An aspartate on a target helix lay at the centre of this site, where the antibody's heavy-chain CDR3 loop met it with both backbone and side chains. The target was a type II toxin-antitoxin system RelE/ParE family toxin from an unclassified Zunongwangia, possibly one domain of it.

Target sequence: MAFKILITTEAKVDIAEGVEWYEDKSAGLGEKFLQDLDLQLNYISRFPEHFQTRDTGFREIGLDKFPYVIVYVFKSNNVIILAVFNTYQDPTKKP

Starting antibody Fv: VH: EVQLLESGGGLVQPGGSLRLSCAASGLTEVGTGLTWVRQAPGKGLEWVSGIDDSSGTKYYADSVKGRFTISRDNSKNTLYLQMNSLRAEDTAVYYCAKYYISLTGLAYWGQGTLVTVSS VL: DIQMTQSPSSLSASVGDRVTITCRSSQGLKFELAWYQQKPEKAPQSLIYAVRFKFSGVPSRFSGSGSGTDFTLTISNLQPEDFATYYCQQSYDDPLTFGGGTKVEIK

Modelled complex:
Amino acid sequence: MAFKILITTEAKVDIAEGVEWYEDKSAGLGEKFLQDLDLQLNYISRFPEHFQTRDTGFREIGLDKFPYVIVYVFKSNNVIILAVFNTYQDPTKKP
Amino acid sequence: EVQLLESGGGLVQPGGSLRLSCAASGLTEVGTGLTWVRQAPGKGLEWVSGIDDSSGTKYYADSVKGRFTISRDNSKNTLYLQMNSLRAEDTAVYYCAKYYISLTGLAYWGQGTLVTVSS
Amino acid sequence: DIQMTQSPSSLSASVGDRVTITCRSSQGLKFELAWYQQKPEKAPQSLIYAVRFKFSGVPSRFSGSGSGTDFTLTISNLQPEDFATYYCQQSYDDPLTFGGGTKVEIK
Repeated sequence: MAFKILITTEAKVDIAEGVEWYEDKSAGLGEKFLQDLDLQLNYISRFPEHFQTRDTGFREIGLDKFPYVIVYVFKSNNVIILAVFNTYQDPTKKP
Repeated sequence: EVQLLESGGGLVQPGGSLRLSCAASGLTEVGTGLTWVRQAPGKGLEWVSGIDDSSGTKYYADSVKGRFTISRDNSKNTLYLQMNSLRAEDTAVYYCAKYYISLTGLAYWGQGTLVTVSS
Repeated sequence: DIQMTQSPSSLSASVGDRVTITCRSSQGLKFELAWYQQKPEKAPQSLIYAVRFKFSGVPSRFSGSGSGTDFTLTISNLQPEDFATYYCQQSYDDPLTFGGGTKVEIK
């Protein structure tokens, strides 16, 4: 049984910016980024508590082939996606 | 590469039934959704029904609720639309389309299959 | 349901022209708006998602803009292959709804 995924406006902007950036690098790379994202989203929809909460109280799952993490919480039977963060970015900009 | 191939359209009398199929290939994982969108001759696009792959939740437009049933066979990577109690206003080209959970639009479209409902 | 109103319903333009198509929603969408192109007798093709981001393979002459309830698709330097009908679509709330379409015809 899978839980509902809710993506914040901020996280949707993160995703769109990542797709645009990779598509600018090579045609079709933005789609591969999206596929990796949806693979990880599907996993945490089934196993939201597999990853431990960090000191922030948030959970993280890394993408398989891209240097990004999905920052989320599991609350009231919903997986709430807070950010999609490039791991080369300044960590002080994470939520 | 994602490809969507619809089949099952044809001519049917009012009150009849048809089952549409959409064979999907190039999908590597679930967590995405598939949907049916129709277009009556000379008209615009109308969303009909969708299914969320991860949750299995099914959605229907009011115009088809109780008459159409969406389903998916994961072992065959195939989406179905069972259409019952068909009416003339259901005459349209039916497209299968795919979206990602993380994307705000339909990313891929099939070529469509024509359903004609006439006496 | 969110109502989507496109204008104009049709237009005629010459190759090389700059064309704008507008889409207005009955309530705010934030950025959950997409654009599709449909050539005669063909399936729709995806152009723009999230207001302004192009799908893979979409030429640079296509751009999207807007916010709130007012959105625009712009085609700069119109080409013969851009002769098609264009649809906007919101994904902010169920059911998904489309605009009525804008047919672009070459003079």

Numbering ran sequentially along each chain. Binder residues are marked heavy or light, and the rest, including that aspartate, Asp38, belong to the target. All structures and outcomes were model predictions, and experiments might show otherwise. Each step was built on and compared with the parent sequence, the best design up to that point.

## Step 1: light Phe31

Editing light phenylalanine 31 to isoleucine, in CDR1, was predicted to stabilize the complex greatly. The ring had rested against Thr9, Lys12 and Val13. Isoleucine kept Thr9 and Lys12, while heavy Tyr100 gained a hydrogen bond to Glu31. A compact hydrophobic side chain may have let the whole interface settle better. The edit was carried forward.

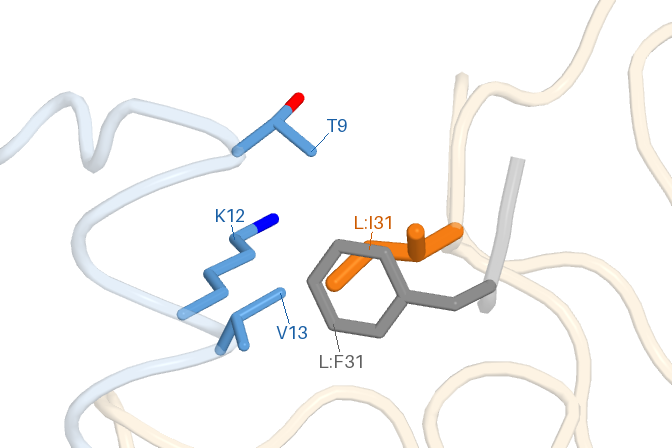
Light phenylalanine 31 to isoleucine beside Thr9, Lys12 and Val13, with the old side chain gray, the new one orange and target residues blue. The close-ups each come from a single predicted structure, whose polar contacts are dashed; only those that persist from model to model count as bonds in the text.

## Step 2: heavy Ser102 and Tyr108

With heavy serine 102 to arginine and heavy tyrosine 108 to valine, both in CDR3, predicted affinity fell sharply. Serine had touched Ile15 and hydrogen-bonded to Asp38, whereas arginine found no stable contact. Valine lost the tyrosine's hydrogen bond to Glu31, and the antibody shifted on the target. Arginine was perhaps too large, but neither edit was isolated. Both were dropped.

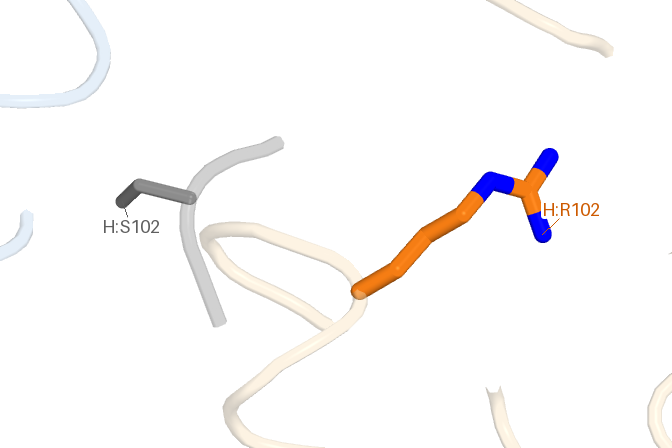
Heavy serine 102 to arginine, with the old binder laid onto the new pose and no target residue close enough to draw.

## Step 3: light Phe53

The light phenylalanine 53 to methionine variant was impaired in predicted binding and was set aside. This CDR2 ring had lain against Ala16 and Glu17, while methionine touched Ala16 and Glu20. Light Arg52 gained a salt bridge to Glu20, but a flexible chain apparently covered this helix less well than a flat ring.

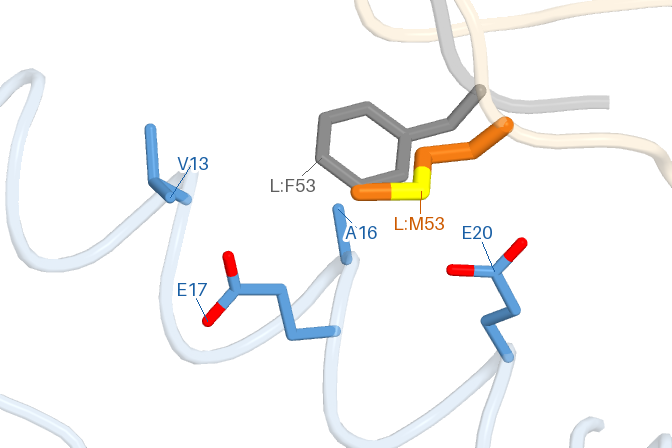
Light phenylalanine 53 to methionine near Val13, Ala16, Glu17 and Glu20.

## Step 4: heavy Tyr100 and Leu103

According to the prediction, heavy tyrosine 100 to aspartate with heavy leucine 103 to phenylalanine bound far worse than the parent sequence. Tyrosine had hydrogen-bonded to Glu31 and packed against Leu34 and Asp38, and leucine had also met Leu34. The variant could not be placed reliably, so its contacts were unknown. Aspartate might have been repelled by the acidic neighbours, though either edit could have contributed. Neither was kept.

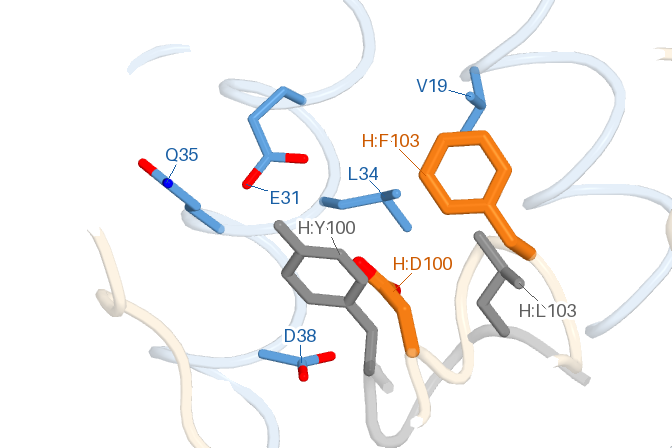
Heavy tyrosine 100 to aspartate and leucine 103 to phenylalanine, laid onto the earlier pose near Val19, Glu31, Leu34, Gln35 and Asp38.

## Step 5: heavy Tyr100

Heavy tyrosine 100 to glycine severely undermined the modelled interaction and was discarded. Glycine offered nothing to replace the ring and hydroxyl that had spanned Glu31, Leu34 and Asp38, and again no dependable pose emerged. Since no charge was added this time, losing the tyrosine seemed damaging in itself, possibly compounded by a looser loop.

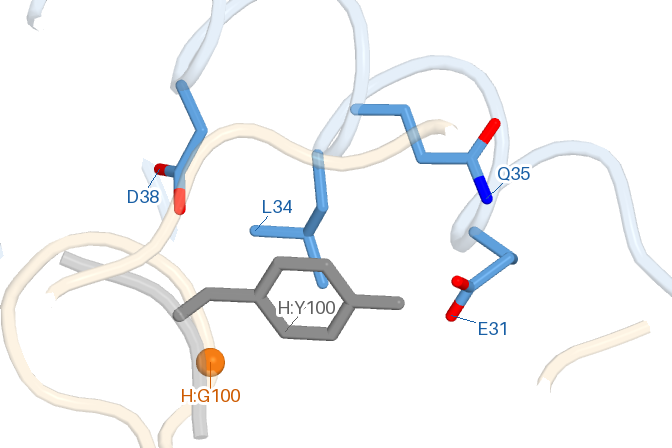
Heavy tyrosine 100 to glycine, laid onto the earlier pose beside Glu31, Leu34, Gln35 and Asp38.

## Step 6: light Glu32

Light glutamate 32 to valine, in CDR1, strongly destabilized the predicted complex. Glutamate had formed a salt bridge with Lys12, which the short, uncharged valine only grazed. Light Ile31 also lost Lys12, and heavy Ser102 lost its backbone hydrogen bond to Asp38. The charge pair therefore appeared to steady both chains, and glutamate stayed.

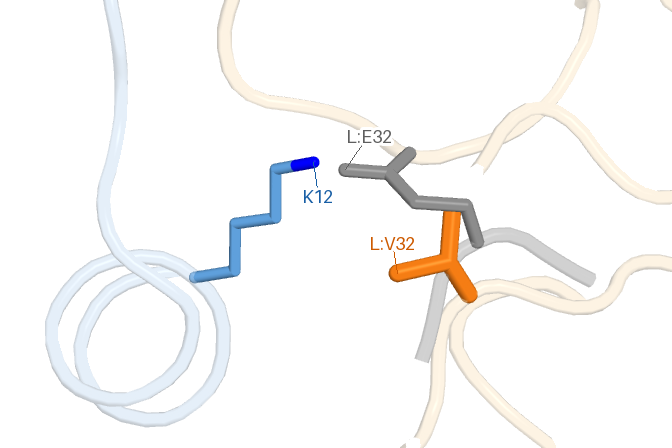
Light glutamate 32 to valine beside Lys12.

## Step 7: light Ile31

With light isoleucine 31 to glutamine, expected affinity was lowered. Glutamine still met Thr9 but no longer packed against Lys12. A polar amide was probably a poorer partner than isoleucine for the hydrocarbon stem of that lysine. Isoleucine was retained.

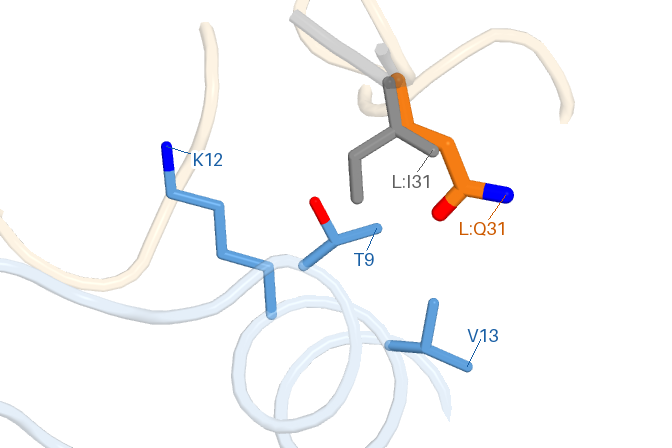
Light isoleucine 31 to glutamine near Thr9, Lys12 and Val13.

## Step 8: light Phe53

Predicted binding was impaired in the light phenylalanine 53 to glutamate variant, which was dropped. Glutamate kept Ala16 but traded Glu17 for Glu20, bringing like charges together. Light Ile31 also came away from Thr9. Repulsion may have added to the cost of losing the ring.

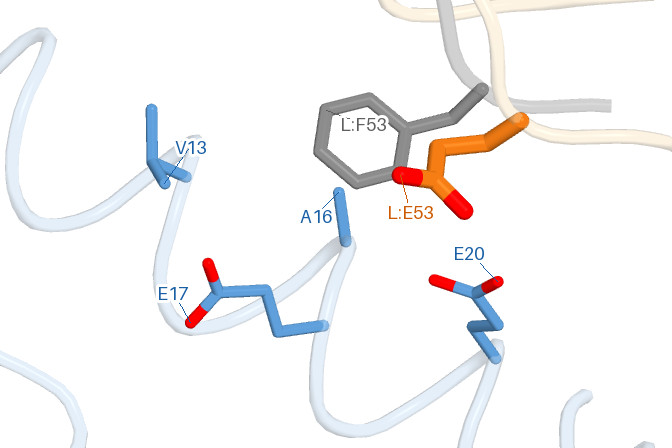
Light phenylalanine 53 to glutamate near Val13, Ala16, Glu17 and Glu20.

## Step 9: heavy Gly26 and light Phe53

Heavy glycine 26 to glutamine with light phenylalanine 53 to serine was predicted to bind worse than the parent sequence. The CDR1 glycine had only skimmed Gln35, and glutamine made no lasting contact. Serine merely brushed Ala16 and Glu20, giving up the ring's packing. That loss was the likelier cause, though the edits were not separated. Neither was adopted.

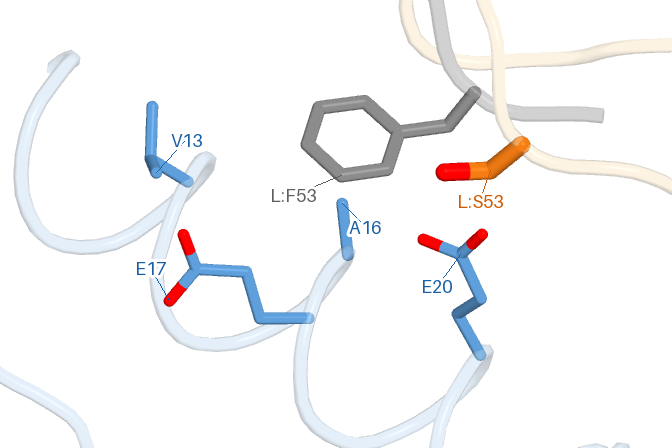
Light phenylalanine 53 to serine near Val13, Ala16, Glu17 and Glu20.

## Step 10: heavy Ser54 and light Glu32

Heavy serine 54 to isoleucine together with light glutamate 32 to aspartate reinforced the computed interaction. In heavy CDR2, serine had touched Ile5, on a target strand, and hydrogen-bonded to its backbone. Isoleucine gave up that bond but packed against both Ile5 and Ser45. Aspartate kept the Lys12 salt bridge without the glutamate's packing. Broader hydrophobic contact, a shorter acid or both could have helped. The pair entered the parent sequence.

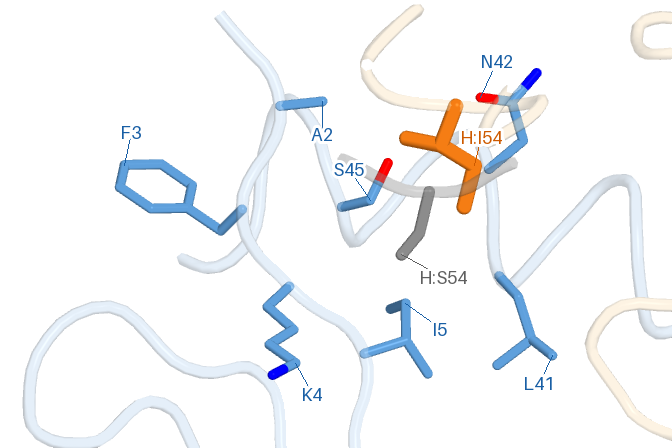
Heavy serine 54 to isoleucine among target residues including Ile5, Leu41, Asn42 and Ser45.

## Step 11: heavy Gly33

Heavy glycine 33 to tyrosine, in CDR1, was predicted to destabilize the complex and was not kept. Neither residue held a contact with the target. However, heavy Ile101 lost its packing and backbone hydrogen bond to Asp38, and heavy Ile54 lost Ser45. The bulky ring may have displaced the neighbouring loops.

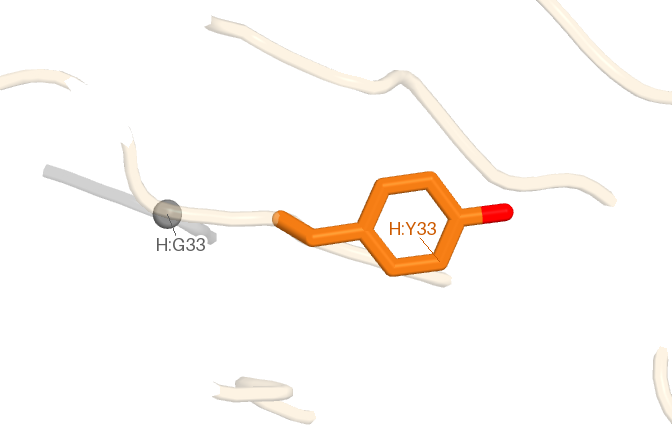
Heavy glycine 33 to tyrosine, with no target residue close enough to draw.

## Step 12: heavy Tyr108

With heavy tyrosine 108 to isoleucine, predicted affinity was neither clearly raised nor lowered. Isoleucine hardly reached Glu31, so the tyrosine's hydrogen bond and packing there seemed dispensable. This pointed toward arginine as the main problem in step 2, although valine was never tested alone. The parent sequence kept its tyrosine.

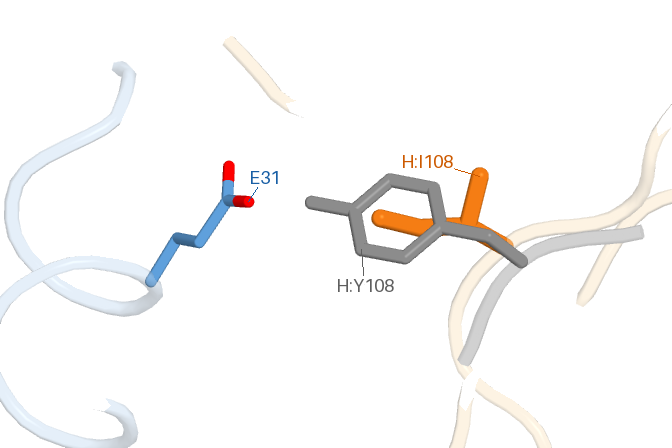
Heavy tyrosine 108 to isoleucine beside Glu31.

## Step 13: heavy Ser102

The heavy serine 102 to alanine variant was essentially unchanged in modelled binding. Alanine lost the side-chain hydrogen bond to Asp38 but preserved the backbone one, along with packing against Ile15 and Leu37. Small size and backbone placement evidently mattered more than the hydroxyl. Serine remained.

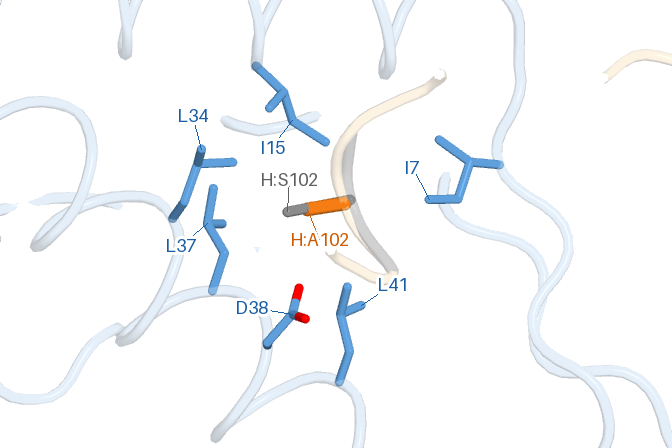
Heavy serine 102 to alanine among Ile7, Ile15, Leu34, Leu37, Asp38 and Leu41.

## Step 14: light Phe53

According to the prediction, the light phenylalanine 53 to leucine variant bound far worse than the parent sequence, and it was discarded. Like methionine, leucine touched Ala16 and Glu20 and lost Glu17. Light Tyr49 also lost Ala16, and light Ile31 lost Thr9. Hydrophobicity alone seemed unable to replace the ring, though the contacts did not fully explain so large a drop.

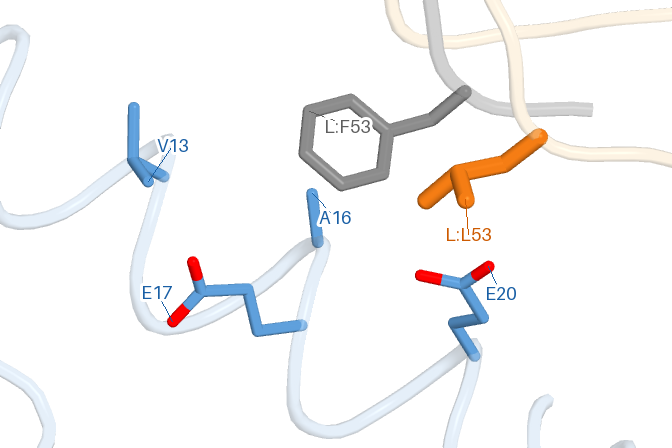
Light phenylalanine 53 to leucine near Val13, Ala16, Glu17 and Glu20.

## Step 15: heavy Ser102 and light Phe53

Heavy serine 102 to isoleucine with light phenylalanine 53 to glutamate badly undermined the predicted interaction. Isoleucine added Ile7 and Leu34 to the serine's packing partners, but both it and heavy Ile101 lost their hydrogen bonds to Asp38. Glutamate again lost Glu17 and sat near the like charge of Glu20. That edit had been unfavourable alone, and the larger residue at heavy 102 may have added harm by lifting the loop. Both were dropped.

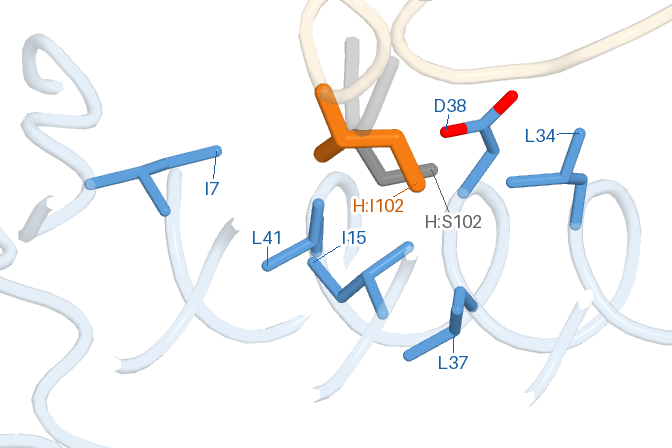
Heavy serine 102 to isoleucine among Ile7, Ile15, Leu34, Leu37, Asp38 and Leu41.

## The resulting design

The best design came from step 10, carrying light phenylalanine 31 to isoleucine, light glutamate 32 to aspartate and heavy serine 54 to isoleucine. It was predicted to bind far better than the starting antibody, with a confidently modelled interface.

Final sequence: VH: EVQLLESGGGLVQPGGSLRLSCAASGLTEVGTGLTWVRQAPGKGLEWVSGIDDISGTKYYADSVKGRFTISRDNSKNTLYLQMNSLRAEDTAVYYCAKYYISLTGLAYWGQGTLVTVSS VL: DIQMTQSPSSLSASVGDRVTITCRSSQGLKIDLAWYQQKPEKAPQSLIYAVRFKFSGVPSRFSGSGSGTDFTLTISNLQPEDFATYYCQQSYDDPLTFGGGTKVEIK

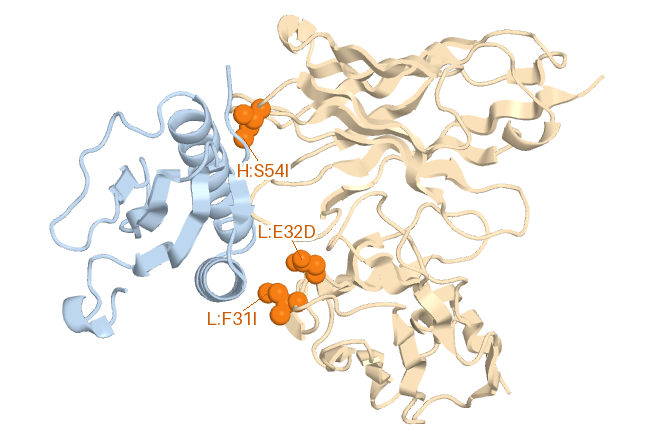
The whole final complex, with the target pale blue, the binder pale orange and side chains that differ from the start as orange spheres.

## What the target wanted

The predictions favoured a heavy CDR3 held close to Asp38, with backbone hydrogen bonds from heavy 101 and 102. That went with tyrosine at heavy 100, across Glu31, Leu34 and Asp38, and a small serine or alanine at heavy 102. Heavy 108 tolerated losing its ring.

On the light chain, they favoured isoleucine at 31 against Thr9 and Lys12, an acid at 32 to pair with Lys12, and phenylalanine at 53 over Ala16 and Glu17. Isoleucine at heavy 54, against Ile5 and Ser45, was supported only alongside light Asp32.

They argued against removing the heavy Tyr100 or light Phe53 rings, breaking the Lys12 salt bridge, placing an acid beside Glu20, and adding bulk at heavy 33 or, judging from paired edits, at heavy 102.